# Interface substitutions in a minibinder against a DUF1818 protein

A strand glutamate, set among hydrophobic side chains and arginines, marks the binding site on the target, a DUF1818 domain-containing protein from Synechococcales. All structures and binding changes described here are computed, not measured, and reflect how a structure prediction model rates each variant's interface.

Target sequence: MIKKEGPGWRIIFDSSRDNFSTLIGGETWAIELDKSEWKILVEVVMELCDQYKLVKEQLMGDEDITLELERRPWLAILNGDQYGWNLRLILSASGLFNRGAEVYWPRHVTNNVVNAMRSMWDSDYL

Starting binder, 94 residues: KKISDLFTVEMSKIEGPNSFDRLVFDILVTSKEDVDEDVAIIVIVRFESGKEVKQNLFIEAPEEGEYYFPNVSFPYFGEIESIEIIIKPRVIEN

A model of the two together, with the target as the first chain:
């Protein structure tokens, strides 16, 4: 079991579970993901964060940006400005289940979440 | 008239804490008829400790039938005081 957490966020991976091996969480919410959902989420979030980093250097004053990336079962929506970003995630029905869910990480949390995801990706905890 | 009257909800397999140290249960939502709009299903758990947690679920333009939500998960803060389910039109905020 690998647990990465801080105020307002957590990611827990447990390879001993037969299904729903990953939990992601916020201050008041949690969602369990299967391996495919988790892997695709990490890819989407890392890619979206990379897009934000490229664009944020061109933002002026109070300009903000909305970036979206859809890769089933995920739709990820990033809102940011030159100082930080937040992340809204929409999980749509996939496989055997009609589980639609919407979750959110606020701007003070998102950099920690991405750093955790990159670490887990590099260590093959997917 | 009221969108919530178009649905019934059943909860089952209530477990807590699980191996993730979370409260988990399944939710079965039955739509009594076709609904021409997206529907939000907000699940709120209140603990005797005074803590409140919630999950934002949804169904896109539900048809008459069953919608199964397995392993709906929440942070766990001990004894449950109440579980409330709110069904309303879904609004996506940016």

Each mutant is built on and compared with the baseline, the best design up to that point. Substitutions are carried forward only where stated. Residues belong to the binder unless labelled as the target's.

## Strand 5 and the C-terminal loop

F58->Y with E93->H is predicted to weaken binding greatly. F58, on strand 5, rests against target I90, G100 and A101 and pairs its backbone with target G100, while the E93 backbone bonds to target R88. The mutant cannot be placed reliably, leaving its contacts unknown.

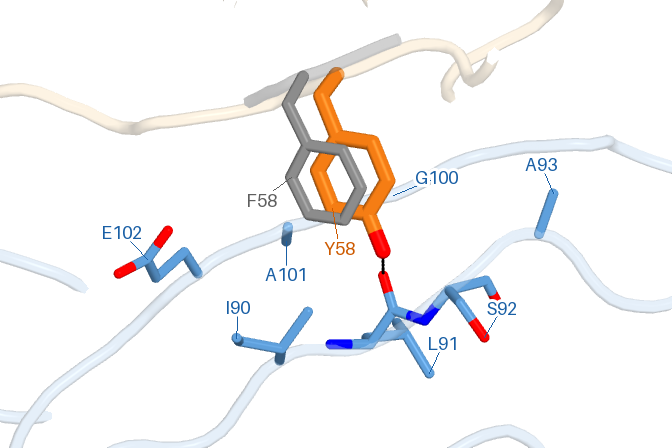
F58->Y, with the old side chain gray, the new one orange and target residues, including I90, G100 and A101, blue. Only one of the repeated predictions is pictured each time, with dashes for its possible hydrogen bonds; the description keeps to bonds found in a majority of the models.

R90->Y with E93->Q is predicted to strengthen binding and becomes the baseline. In the C-terminal loop, Y90 replaces a salt bridge to target E102 with a hydrogen bond. Q93 keeps the backbone bond to target R88 and also engages target E102, and I92 meets target I90. Removing a negative charge near that glutamate may help.

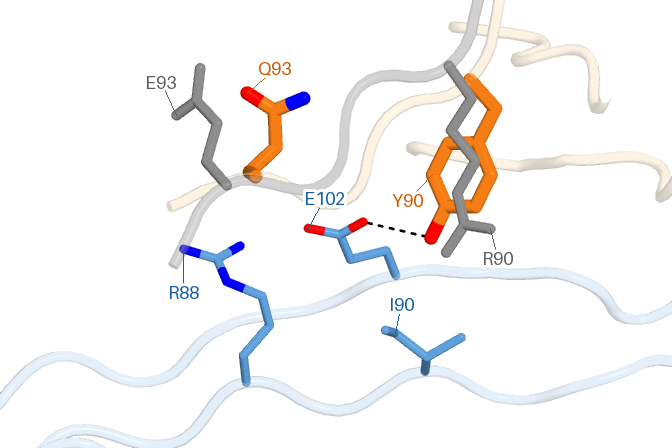
R90->Y and E93->Q with target R88, I90 and E102.

For L57->F with Y90->S, predicted binding is sharply reduced. F57 extends the leucine's packing from target A101 to target G100, but S90 lets go of target E102. Strand 5 also loses backbone bonds to target T28 and E102, suggesting disturbed strand pairing.

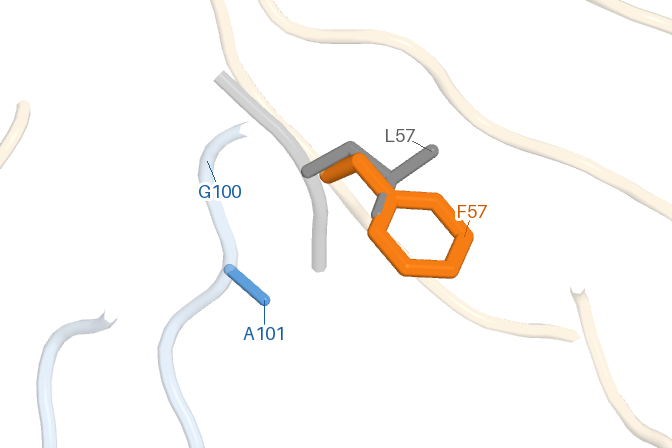
L57->F beside target G100 and A101.

## The loops at positions 20 and 70

F20->Y with S73->L is predicted to be strongly deleterious. F20 nestles among target I12, D14, R17, S21, T22, L23 and E32, whereas Y20 lies against target M1 and I12 and bonds to target R10 through its backbone. On strand 7, L73 adds target I31 to its contacts. The hydroxyl may fit the pocket poorly, although its effect is not isolated.

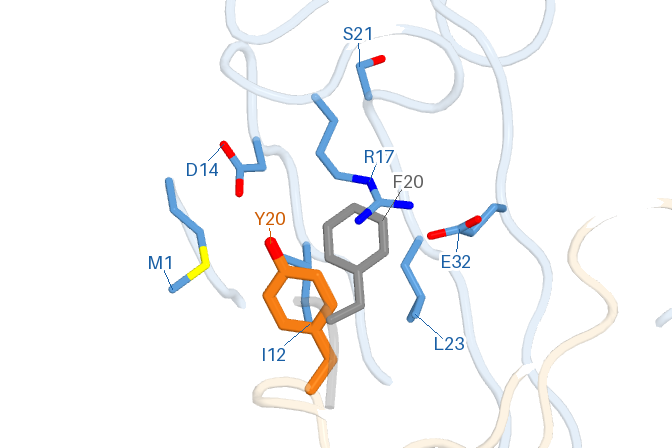
F20->Y with target M1, I12, R17, L23 and E32.

K54->I with P70->W is predicted to diminish binding. W70 keeps the proline's contact with target F97 and adds target F20, but I54 lacks the backbone bond that K54 makes to target T28. The extra aromatic packing apparently does not offset the looser strand.

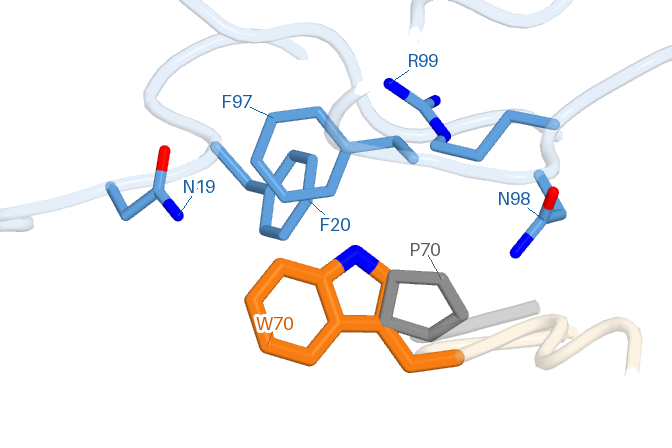
P70->W near target F20, F97 and N98.

## Around target E102

V24->Y with N56->Y is predicted to weaken binding severely. V24 only grazes target E32, while N56 pairs its backbone with target E102. No dependable complex emerges for the mutant, so crowding by either ring remains a conjecture.

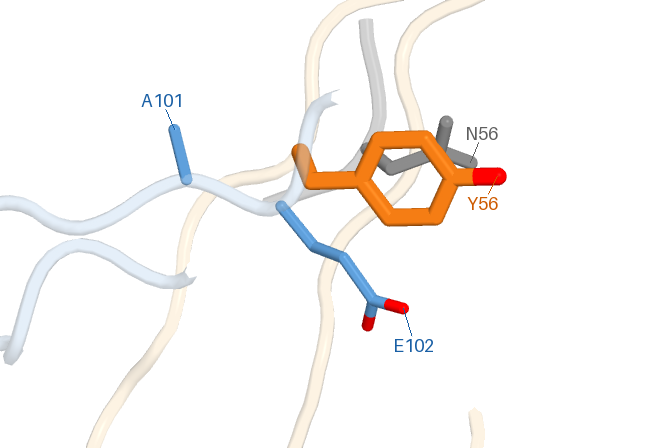
N56->Y beside target A101 and E102.

F58->Y alone is predicted to be highly deleterious. Again the binder has no reliable placement, so this substitution suffices without E93->H. The nonpolar surface formed by target I90, G100 and A101 probably offers a hydroxyl neither room nor a partner.

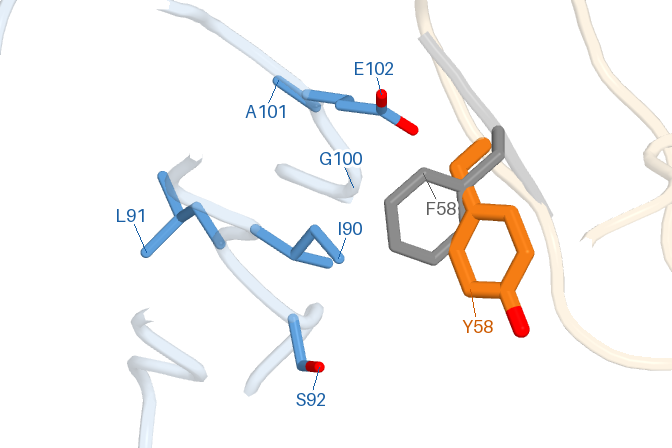
F58->Y laid onto the earlier design's pose, with target I90, G100 and A101.

With Q93->S, predicted binding is improved, and the serine is carried forward. The backbone bonds to target R88 and E102 persist, while the side chain now lies against target R88 and hydrogen-bonds to target E102. A short hydroxyl donor seems well matched to this carboxylate.

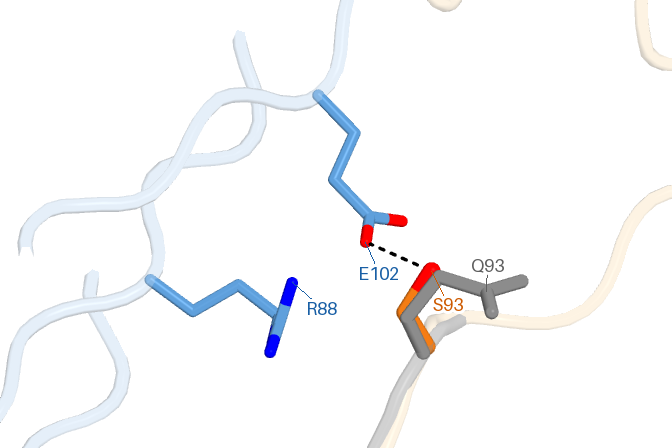
Q93->S with target R88 and E102.

F74->Y with N94->W is predicted to diminish binding markedly. Y74 loses a glancing contact with target A30. W94 trades a backbone bond to target R88 for packing against target I77, and S93 stops leaning on that arginine. The tryptophan may pull the tail out of position.

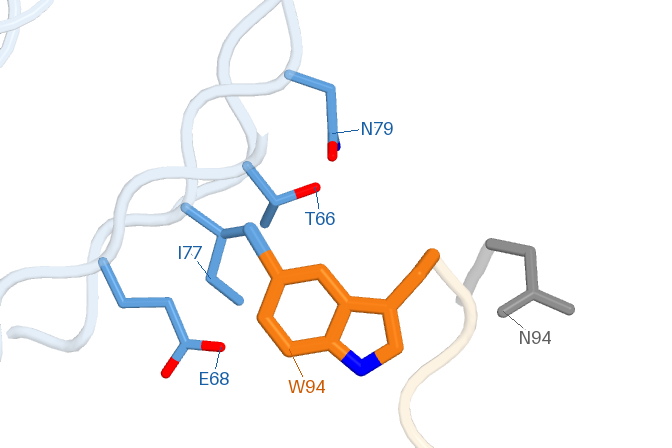
N94->W near target T66, E68, I77 and N79.

Predicted binding is much reduced by Q55->L with S93->E. Leucine cannot reproduce the glutamine's hydrogen bond to the backbone of target A30. E93 retains only the backbone bond to target R88, plausibly because target E102 repels it.

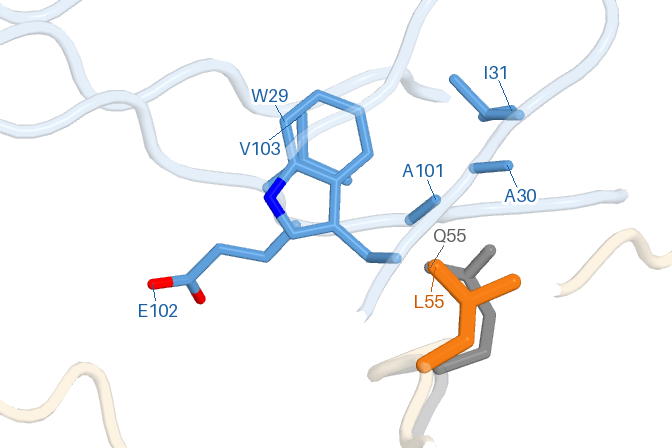
Q55->L with target W29, A30 and V103.

## The target's arginine patch and strand edges

P17->D with F74->V is predicted to boost binding, and both enter the baseline. Where proline makes no lasting contact, D17 forms a salt bridge with target R17, and the F20 and D21 backbones gain bonds to target R10, although N18 and S19 lose hydrogen bonds. V74, like the phenylalanine, only brushes target A30. The charge pair is a plausible but unisolated cause.

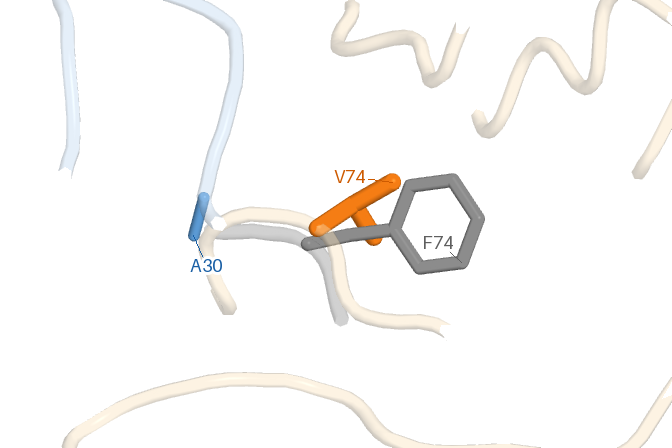
F74->V beside target A30.

N56->H with I92->M is predicted to be deleterious. H56 preserves the backbone pairing with target E102, while M92 keeps target I90 but no longer reaches target I77. Branched isoleucine may fill this hydrophobic patch better than flexible methionine.

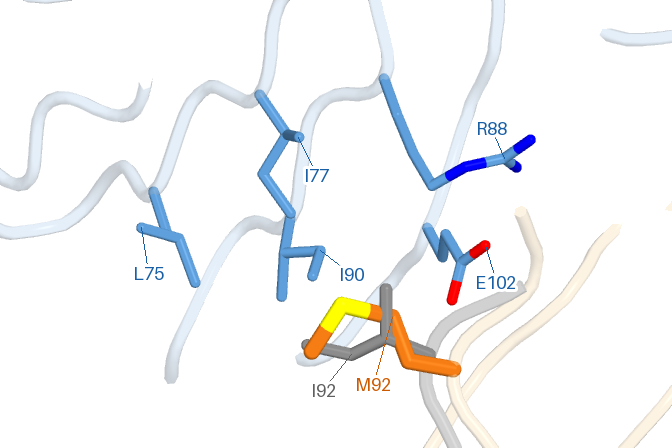
I92->M with target L75, I77 and I90.

F20->S is predicted to weaken binding substantially. The backbone bond to target R10 survives, but all the ring's packing, including that with target I12, T22 and L23, disappears. Together with the tyrosine mutant, this suggests a pocket that needs a large, wholly nonpolar side chain.

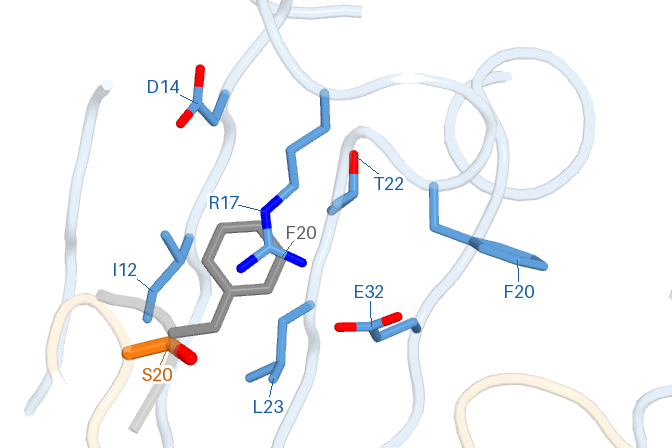
Binder F20->S with target I12, R17, T22, L23 and E32.

For N18->D with Q55->P, predicted binding is reduced. Neither residue at position 18 holds a stable contact, and P55 gives up the bond to target A30. Both replacements of Q55 thus remove that bond, and proline may also distort the strand.

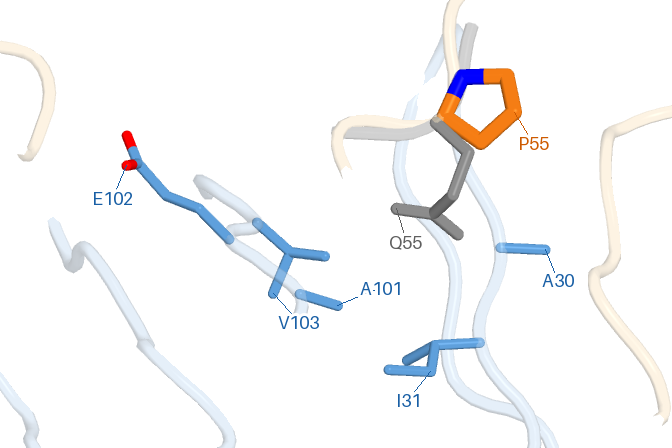
Q55->P near target A30, I31 and V103.

V53->L is predicted to be strongly deleterious. Both side chains sit against target T28, and a backbone bond from Y68 to target N98 is lost elsewhere. The contacts do not explain so large an effect.

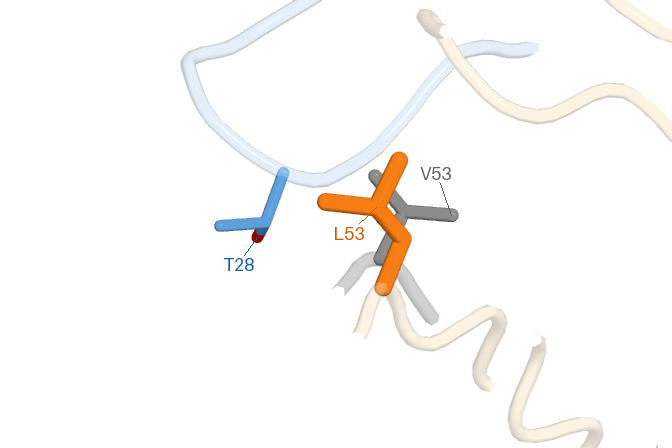
V53->L beside target T28.

## Strands 7, 3 and 5

P70->D with S73->V is predicted to be neutral and is not kept. D70 loses contact with target F97, while V73 exchanges a hydrogen bond to target E32 for packing along target A30, I31 and E32. The effects may be small or may cancel.

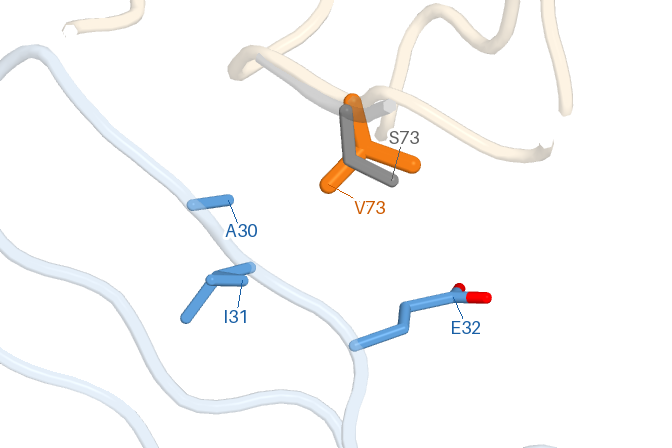
S73->V with target A30, I31 and E32.

After D21->W with V91->K, predicted binding is essentially unchanged, and the baseline stands. W21 adds contact with target K3 and keeps the backbone bond to target R10, which needs no particular side chain. K91, like valine, merely skims target E102.

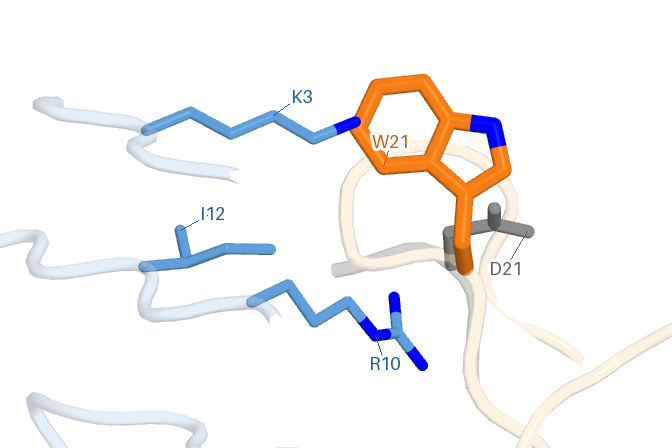
D21->W near target K3, R10 and I12.

D21->L with K54->H is also predicted to be about neutral and is set aside. The backbone bonds to target R10 and T28 remain, and H54 adds a side-chain hydrogen bond and packing with the latter. These gains may be offset as F20 loses target T22 and S73 its bond to target E32.

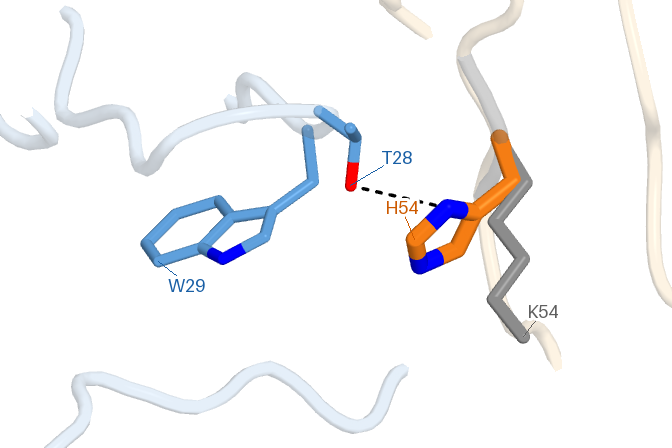
K54->H beside target T28 and W29.

R22->T with K54->R is predicted to be beneficial, and both are retained. T22 still lies against target L23, giving up a salt bridge to target E32 but removing a positive charge near target R17, to which S19 bonds again. R54 maintains the backbone pairing with target T28. Relief of repulsion may explain the gain, even though D17 now approaches the like charge of target E32.

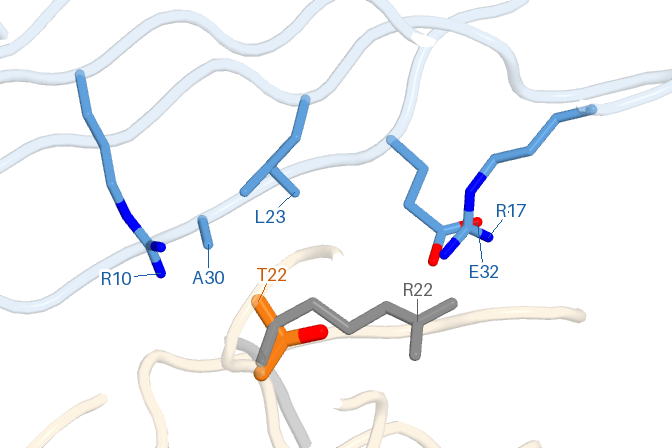
R22->T with target R10, R17, L23 and E32.

## The whole interface

The best design overall carries P17->D, R22->T, K54->R, F74->V, R90->Y and E93->S, and its predicted binding is greatly improved over the start.

Final binder: KKISDLFTVEMSKIEGDNSFDTLVFDILVTSKEDVDEDVAIIVIVRFESGKEVRQNLFIEAPEEGEYYFPNVSVPYFGEIESIEIIIKPYVISN

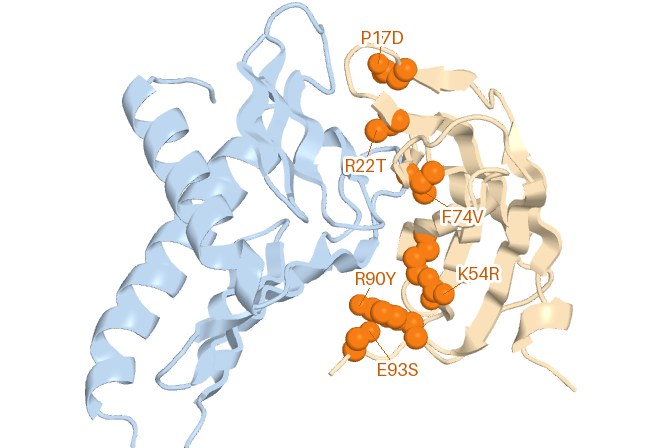
The final complex, with the target pale blue, the binder pale orange and side chains that differ from the start as orange spheres.

The predictions favor phenylalanine anchors at position 20, in the pocket around target I12 and L23, and at position 58, over target I90, G100 and A101. They also favor a strand 5 whose backbone pairs with target T28, E102 and G100, with valine at 53 and a hydrogen-bonding glutamine at 55. Residues 67 to 70 cover the target loop from F97 to R99, although most of them are not varied here.

Around this core, the favored side chains suit the local charge: an acid at 17 and a small neutral residue at 22 near target R17, and uncharged hydrogen-bond donors at 90 and 93 near target E102, with isoleucine at 92 against target I90. Of these, only serine at 93 is tested alone. Positions 21 and 91 appear tolerant. The predictions argue against adding a hydroxyl to either anchor, shrinking residue 20, enlarging residue 53 to leucine, placing an acid at 93, or gaining bulky contacts at the expense of backbone hydrogen bonds.